The starting design was a nanobody that sat against a DinB-like domain-containing protein from Bacillales, making contact through both its framework and its CDR loops. All structures and binding effects described here were predicted by computation, not measured.

Target: MKINNQARESLFVEVEHLTNEELNKKPSENEWSIKQVLEHLYLMEGAIAKTIQYQLSAGEDSVVGDKPIELSVNRSTKVQAPDFANPSDDFATLDELKEKLSQTHEALSAIAYNTPSDILRSKSYPHPVFGDMNLSQWIPFTAYHEMRHTEQIKEVKEKLGFN

Starting nanobody: QVQLVESGGGLVQAGGSLRLSCAASGFTFIILFDAWFRRAPGKEREFVAAIRASDGITYYTDSVKGRFTISRDHAKNTVSLQMNSLRPEDTAVYYCARGVRRRRGSEIEPIDYWGQGTRVTVSA

Folding the sequences together gives this model.
Amino acid sequence: MKINNQARESLFVEVEHLTNEELNKKPSENEWSIKQVLEHLYLMEGAIAKTIQYQLSAGEDSVVGDKPIELSVNRSTKVQAPDFANPSDDFATLDELKEKLSQTHEALSAIAYNTPSDILRSKSYPHPVFGDMNLSQWIPFTAYHEMRHTEQIKEVKEKLGFN
Amino acid sequence: QVQLVESGGGLVQAGGSLRLSCAASGFTFIILFDAWFRRAPGKEREFVAAIRASDGITYYTDSVKGRFTISRDHAKNTVSLQMNSLRPEDTAVYYCARGVRRRRGSEIEPIDYWGQGTRVTVSA
Repeated sequence: MKINNQARESLFVEVEHLTNEELNKKPSENEWSIKQVLEHLYLMEGAIAKTIQYQLSAGEDSVVGDKPIELSVNRSTKVQAPDFANPSDDFATLDELKEKLSQTHEALSAIAYNTPSDILRSKSYPHPVFGDMNLSQWIPFTAYHEMRHTEQIKEVKEKLGFN
Repeated sequence: QVQLVESGGGLVQAGGSLRLSCAASGFTFIILFDAWFRRAPGKEREFVAAIRASDGITYYTDSVKGRFTISRDHAKNTVSLQMNSLRPEDTAVYYCARGVRRRRGSEIEPIDYWGQGTRVTVSA
């Protein structure tokens, strides 16, 4: 979880001083607002935590080689968000978004703290680009995914003049 | 000007071999990795193989492990993918990718560069 906590701290540095109005402003009709990026992040983290829990309880054992999850930081390999992680157009406050992000972060942290690493490595779940990934790698994958979207937030701020 | 150019694609019978090559030029950045991705007809781009620049550790998607070998030639500034025991499901456009660190004052950011791709067709 060390890298996940670092990614979360860097994320909040970029948004802490924005107003709720600024958070919800879209740079264009076809681009996400900062609020929508933050919503996508807690939807993804929550889904990953639930998927890990399900695979631990009901999944078959599957030992797979490590995948280069660091590649997921890079914006040029972005894949379209799955439907369950697609953000809404609803208005949200920073406090509401922080609460959701904290809840999903705590869920993922509890799995990492309470589950032996050998157990996490004994099971896998498929990624659309990398193929099968062991559950131990899905935890830091969430951090690299968040880092990629932190760079997206910086770009949205630049487009909207919120430096 | 940064450029990645793939070569070595073509038509091959199942069980055959091909060697893909990726020529890199114009890079003055710190290289993080070299990789191959592929896109099969009607499918999304998927990871195939990577080699980490710092220690030479290699990664492979599970379906190609033991059949494909990624390598770097520092003298020629090339990255190769040796593909053995090819199967029809390996049919795809193969892309070379390079991840680098770009220095901007005290800020460092990762950036990927991609080639245009080379077509590999494996007939039954």

Numbering runs sequentially along each chain and follows no antibody scheme. The nanobody's F33, F37, F47 and Y59 covered a target patch that included K67, P68, L71 and V129. CDR3 lay along the target's V73, N74 and S76 and reached toward its helical residues E151 and K154. Each variant was built from and compared with the reference, meaning the best design so far.

## Y59E+D112Y

This pair of swaps ranked far lower than the start, which remained the reference. Y59 in CDR2 had rested on the target's D66, K67 and P68, while D112 in CDR3 had hydrogen-bonded to its N74 and S76. The variant could not be placed reliably, and neither swap could be blamed alone.

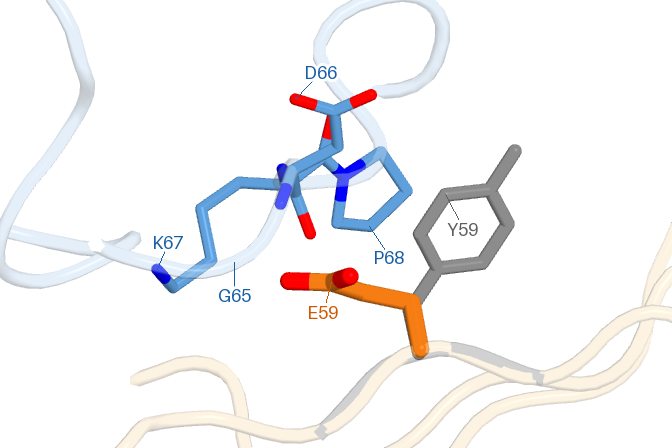
Y59E laid onto the earlier pose near target G65, D66, K67 and P68, with the old side chain gray, the new one orange and target residues blue. These views use one predicted model apiece and draw its polar contacts as dashes; the description keeps to bonds found in a majority of the models.

## F33S+E107W

F33S+E107W was predicted to bind much more weakly. It removed the CDR1 ring that touched the target's L71 and the CDR3 carboxylate that paired with its K154. Either loss, or the bulk of tryptophan, could have mattered, but no trustworthy pose emerged.

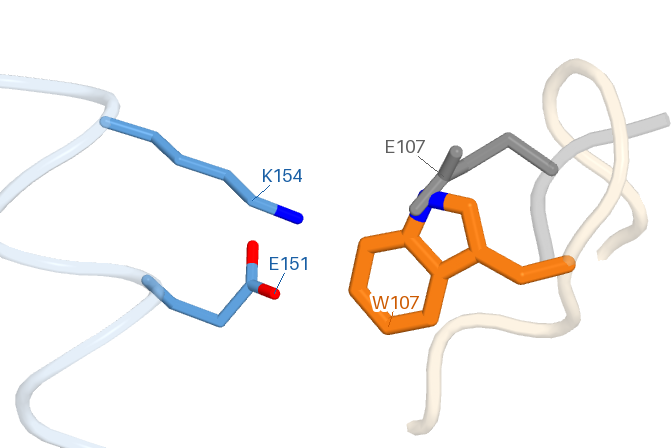
E107W laid onto the earlier pose, near target E151 and K154.

## D112M

Predicted affinity was lower with D112M. Methionine could not reproduce aspartate's hydrogen bonds to the target's N74 and S76, but the variant's placement was too uncertain to establish that as the cause.

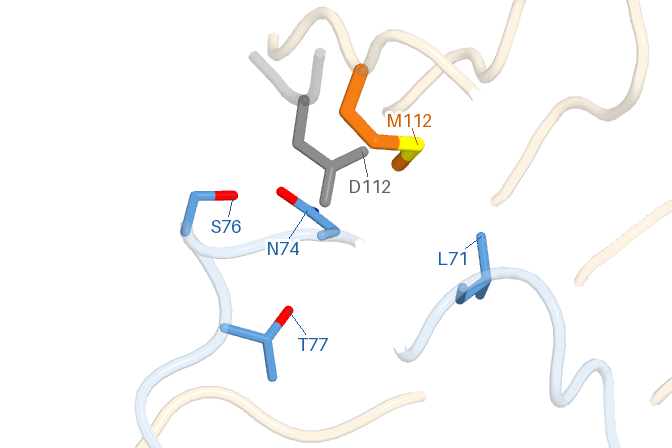
D112M with target L71, N74, S76 and T77.

## G99Q

G99Q was predicted to bind far more tightly and became the reference. Glycine at this CDR3 position had made no lasting contact, whereas glutamine leaned on the target's L71, probably filling unused space. The pose also shifted, bringing the nanobody's I108 against the target's Y144 and M147.

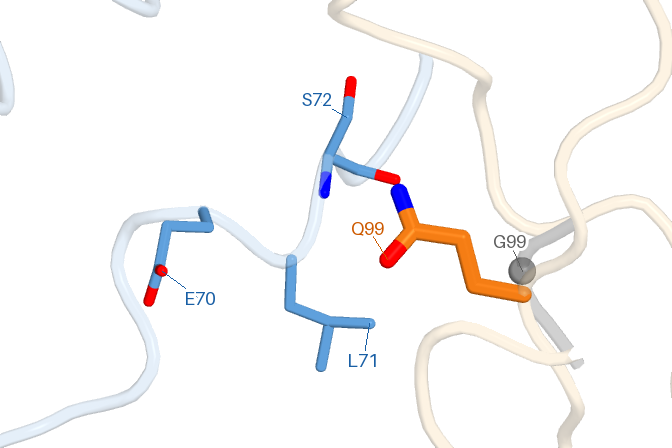
G99Q with target E70, L71 and S72.

## I108V

I108V left the ranking essentially unchanged and was not kept. The shorter valine lost hold of the target's Y144 and M147, which suggested that these CDR3 contacts contributed little.

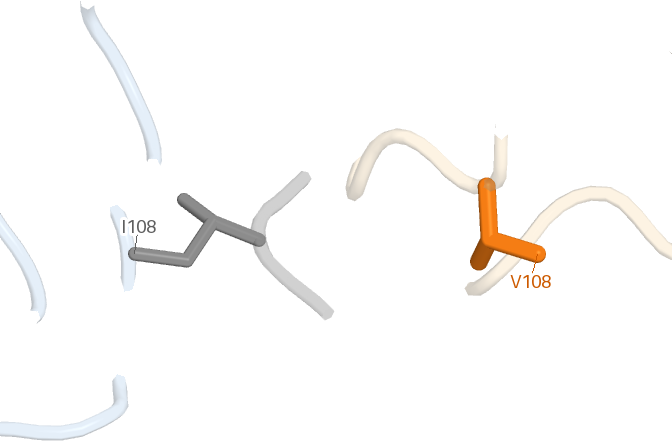
I108V, with the old binder laid onto the new pose.

## E107R+D112L

E107R+D112L gave a better predicted binder, and both swaps were carried forward. In the shifted pose, D112 had lacked a steady partner and E107 had only grazed the target's M147. L112 now lay against the target's N74, and R107 against its K154 despite their shared positive charge.

Elsewhere, Q99 gained a hydrogen bond to target N74 and F47 regained target K67, while I108 lost its packing and E109 approached the like-charged target E151. Replacing an unpaired charge with leucine packing may have helped, but the two swaps were not tested separately.

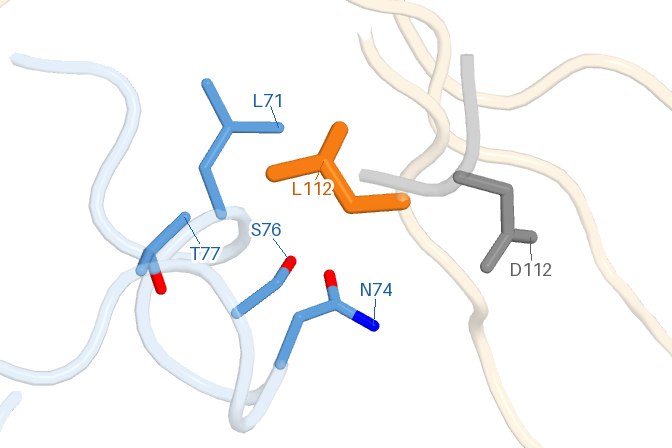
D112L with target L71, N74, S76 and T77.

## Q99I

Q99I was predicted to diminish binding sharply. Isoleucine still touched the target's L71 but lost glutamine's hydrogen bonds to the target's E70 backbone and N74. The site apparently favored an amide, which can both donate and accept hydrogen bonds, over hydrophobic contact alone.

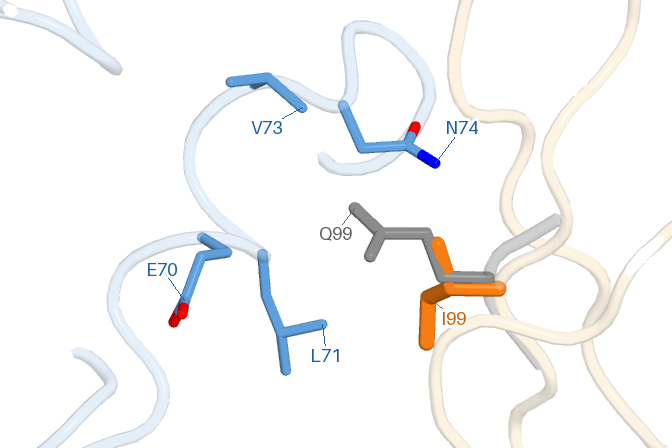
Q99I with target E70, L71, V73 and N74.

## Y59W

The Y59W variant ranked lower. Tryptophan covered the same target residues as tyrosine, D66 through P68, but F33 lost target P68, F37 lost target L71, and Q99 lost its bond to the target's E70 backbone. The larger ring may have unsettled the surrounding fit, outweighing a new salt bridge from R107 to target E158 and a backbone hydrogen bond between L112 and target N74.

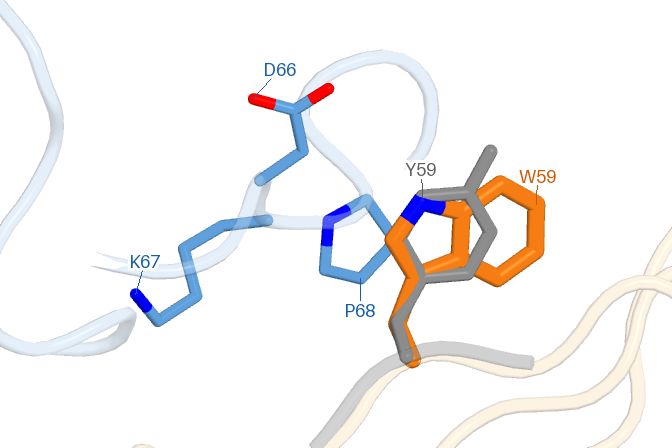
Y59W with target D66, K67 and P68.

## R107N

With R107N, predicted affinity held about level, and the reference stood. Asparagine only brushed the target's K154. It gave up arginine's packing but also removed a close pairing of like charges, and those effects may have cancelled or both been small.

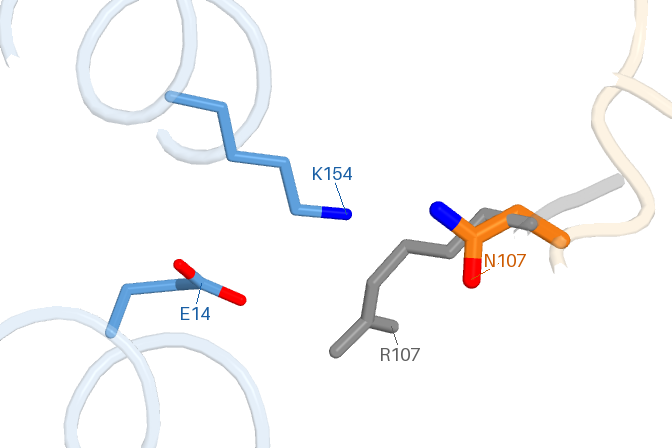
R107N with target E14 and K154.

## F33M

F33M ranked alongside the reference and was not adopted. Methionine met the target's P68, E70 and L71 just as phenylalanine had, and framework W114 gained contact with target S76. A sizeable nonpolar side chain seemed sufficient here, even without a ring.

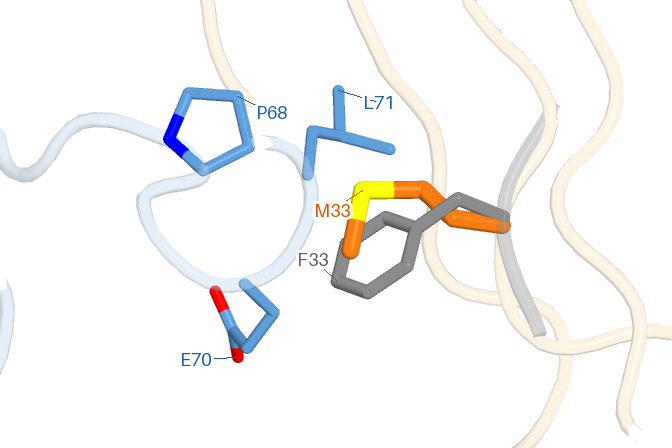
F33M with target P68, E70 and L71.

## Y59T+E109D

Y59T+E109D was a much poorer predicted binder. The small threonine scarcely reached the target's D66 and P68, and neither it nor F47 retained contact with target K67. In CDR3, D109 pressed against the target's E151, another acid. Lost packing and charge repulsion were both plausible causes.

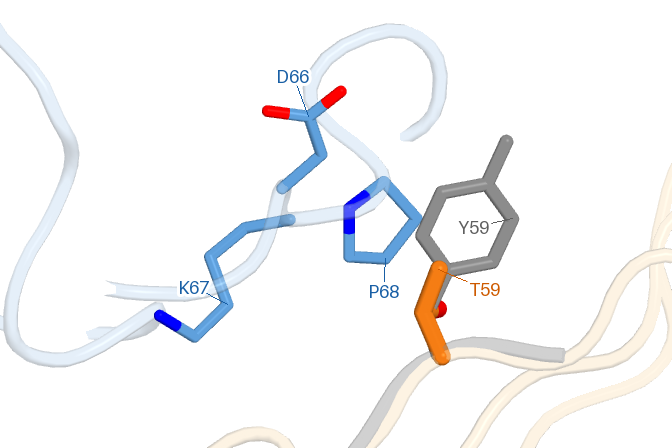
Y59T with target D66, K67 and P68.

## P110Y

P110Y was predicted to boost binding and became the reference. Proline had touched the target's V73 and made a backbone hydrogen bond with its N74. Tyrosine gave up that bond but lay against both residues.

R107 also gained a salt bridge to target E158, W114 hydrogen-bonded to target T77, and E109 no longer sat close to target E151. The benefit may have come from both the broad ring and these adjustments.

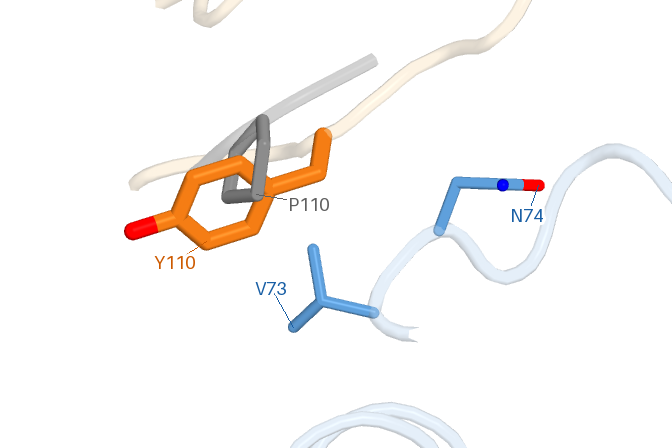
P110Y with target V73 and N74.

## R107G

R107G made little difference to predicted affinity, so arginine stayed. Glycine lost the salt bridges to the target's E151 and E158, along with the contact with its positively charged K154. Surface salt bridges often add little because water competes for the charges, which may have applied here.

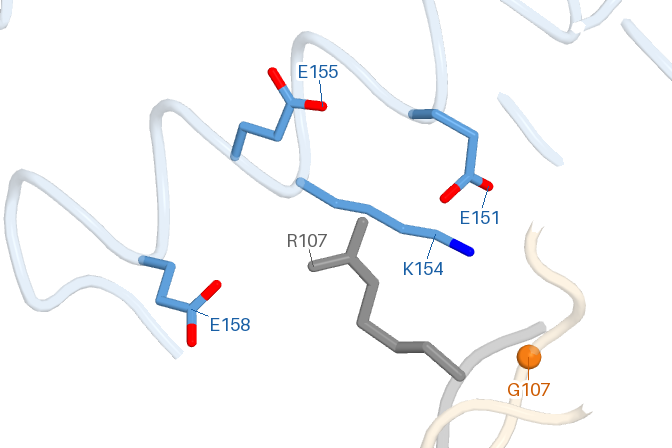
R107G with target E151, K154, E155 and E158.

## R107K

R107K roughly tied with the reference and was set aside. Lysine kept the positive charge but made none of arginine's contacts consistently, further suggesting that they were dispensable.

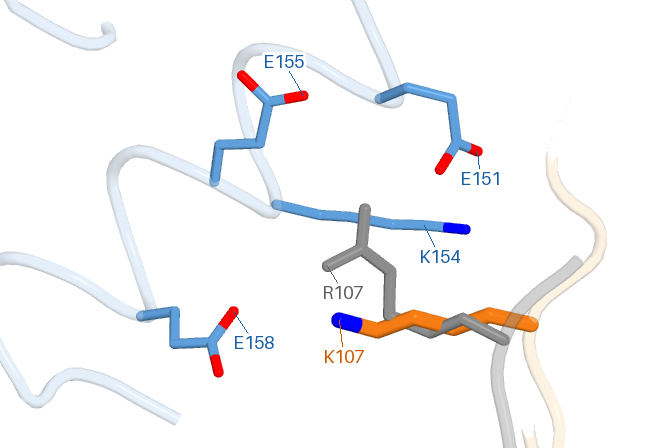
R107K with target E151, K154, E155 and E158.

## I108T

The ranking hardly moved with I108T, and isoleucine was retained. Both side chains merely skimmed the target's E151, consistent with a peripheral position indifferent to added polarity. R107 lost its packing against target K154 at no evident cost.

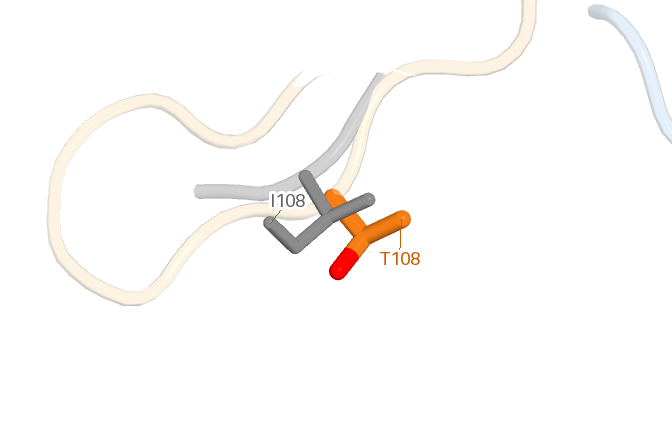
I108T, with no target residue near enough to draw.

## Q99V+R107H

Predicted affinity was far lower for Q99V+R107H. Valine kept contact with the target's L71 but lost the hydrogen bonds to its E70 backbone and N74. Histidine stayed against target K154 without arginine's salt bridges. F37 also lost target L71 and W114 lost target T77, although Y110 gained a backbone hydrogen bond with target R75.

Given the result for Q99I and the tolerance of position 107, Q99V was the likelier cause, though it was not tested alone.

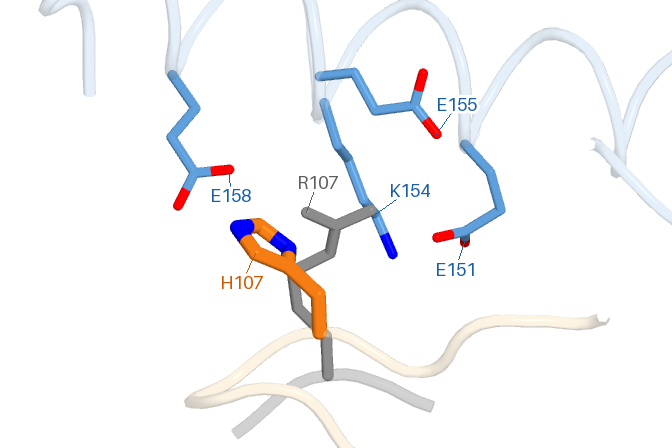
R107H with target E151, K154, E155 and E158.

## What the predictions favor

The best design carried G99Q+E107R+P110Y+D112L. It ranked far higher than the start, and its interface was modelled with confidence.

Final nanobody: QVQLVESGGGLVQAGGSLRLSCAASGFTFIILFDAWFRRAPGKEREFVAAIRASDGITYYTDSVKGRFTISRDHAKNTVSLQMNSLRPEDTAVYYCARQVRRRRGSRIEYILYWGQGTRVTVSA

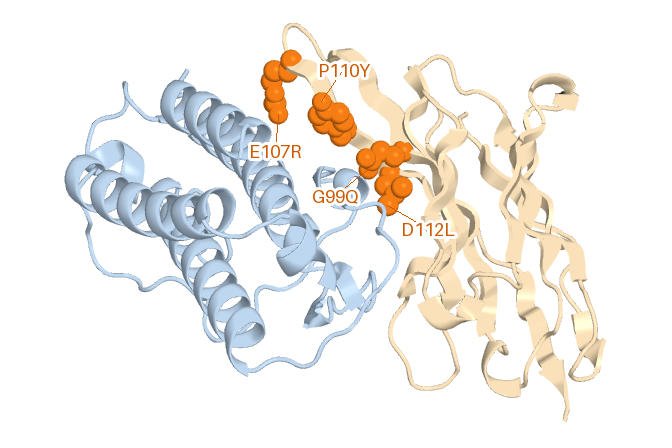
The final complex, with the target pale blue, the binder pale orange and side chains that differ from the start as orange spheres.

The predictions favor a binder that packs closely along the target's D66 to N74 stretch and supplies it with hydrogen-bond partners. The clearest preference is for glutamine at binder position 99, touching target L71 while bonding to the target's E70 backbone and N74. Tyrosine is favored at 110, over target V73 and N74, and at 59, over target D66 through P68. Position 33 accepts phenylalanine or methionine. Leucine appears to suit 112, although it was introduced only with E107R, and methionine there ranked lower in the starting design.

Framework F37 and F47 extend the packing to the target's V129, with F47 also reaching its F130, but neither was varied. Binder positions 107 and 108 appear tolerant, and their contacts with the target's helical surface seem to add little.

The predictions argue against branched nonpolar side chains at 99 and tryptophan at 59. Small polar residues at 33 or 59, and glutamate at 59, also look risky, though that evidence came only from paired swaps.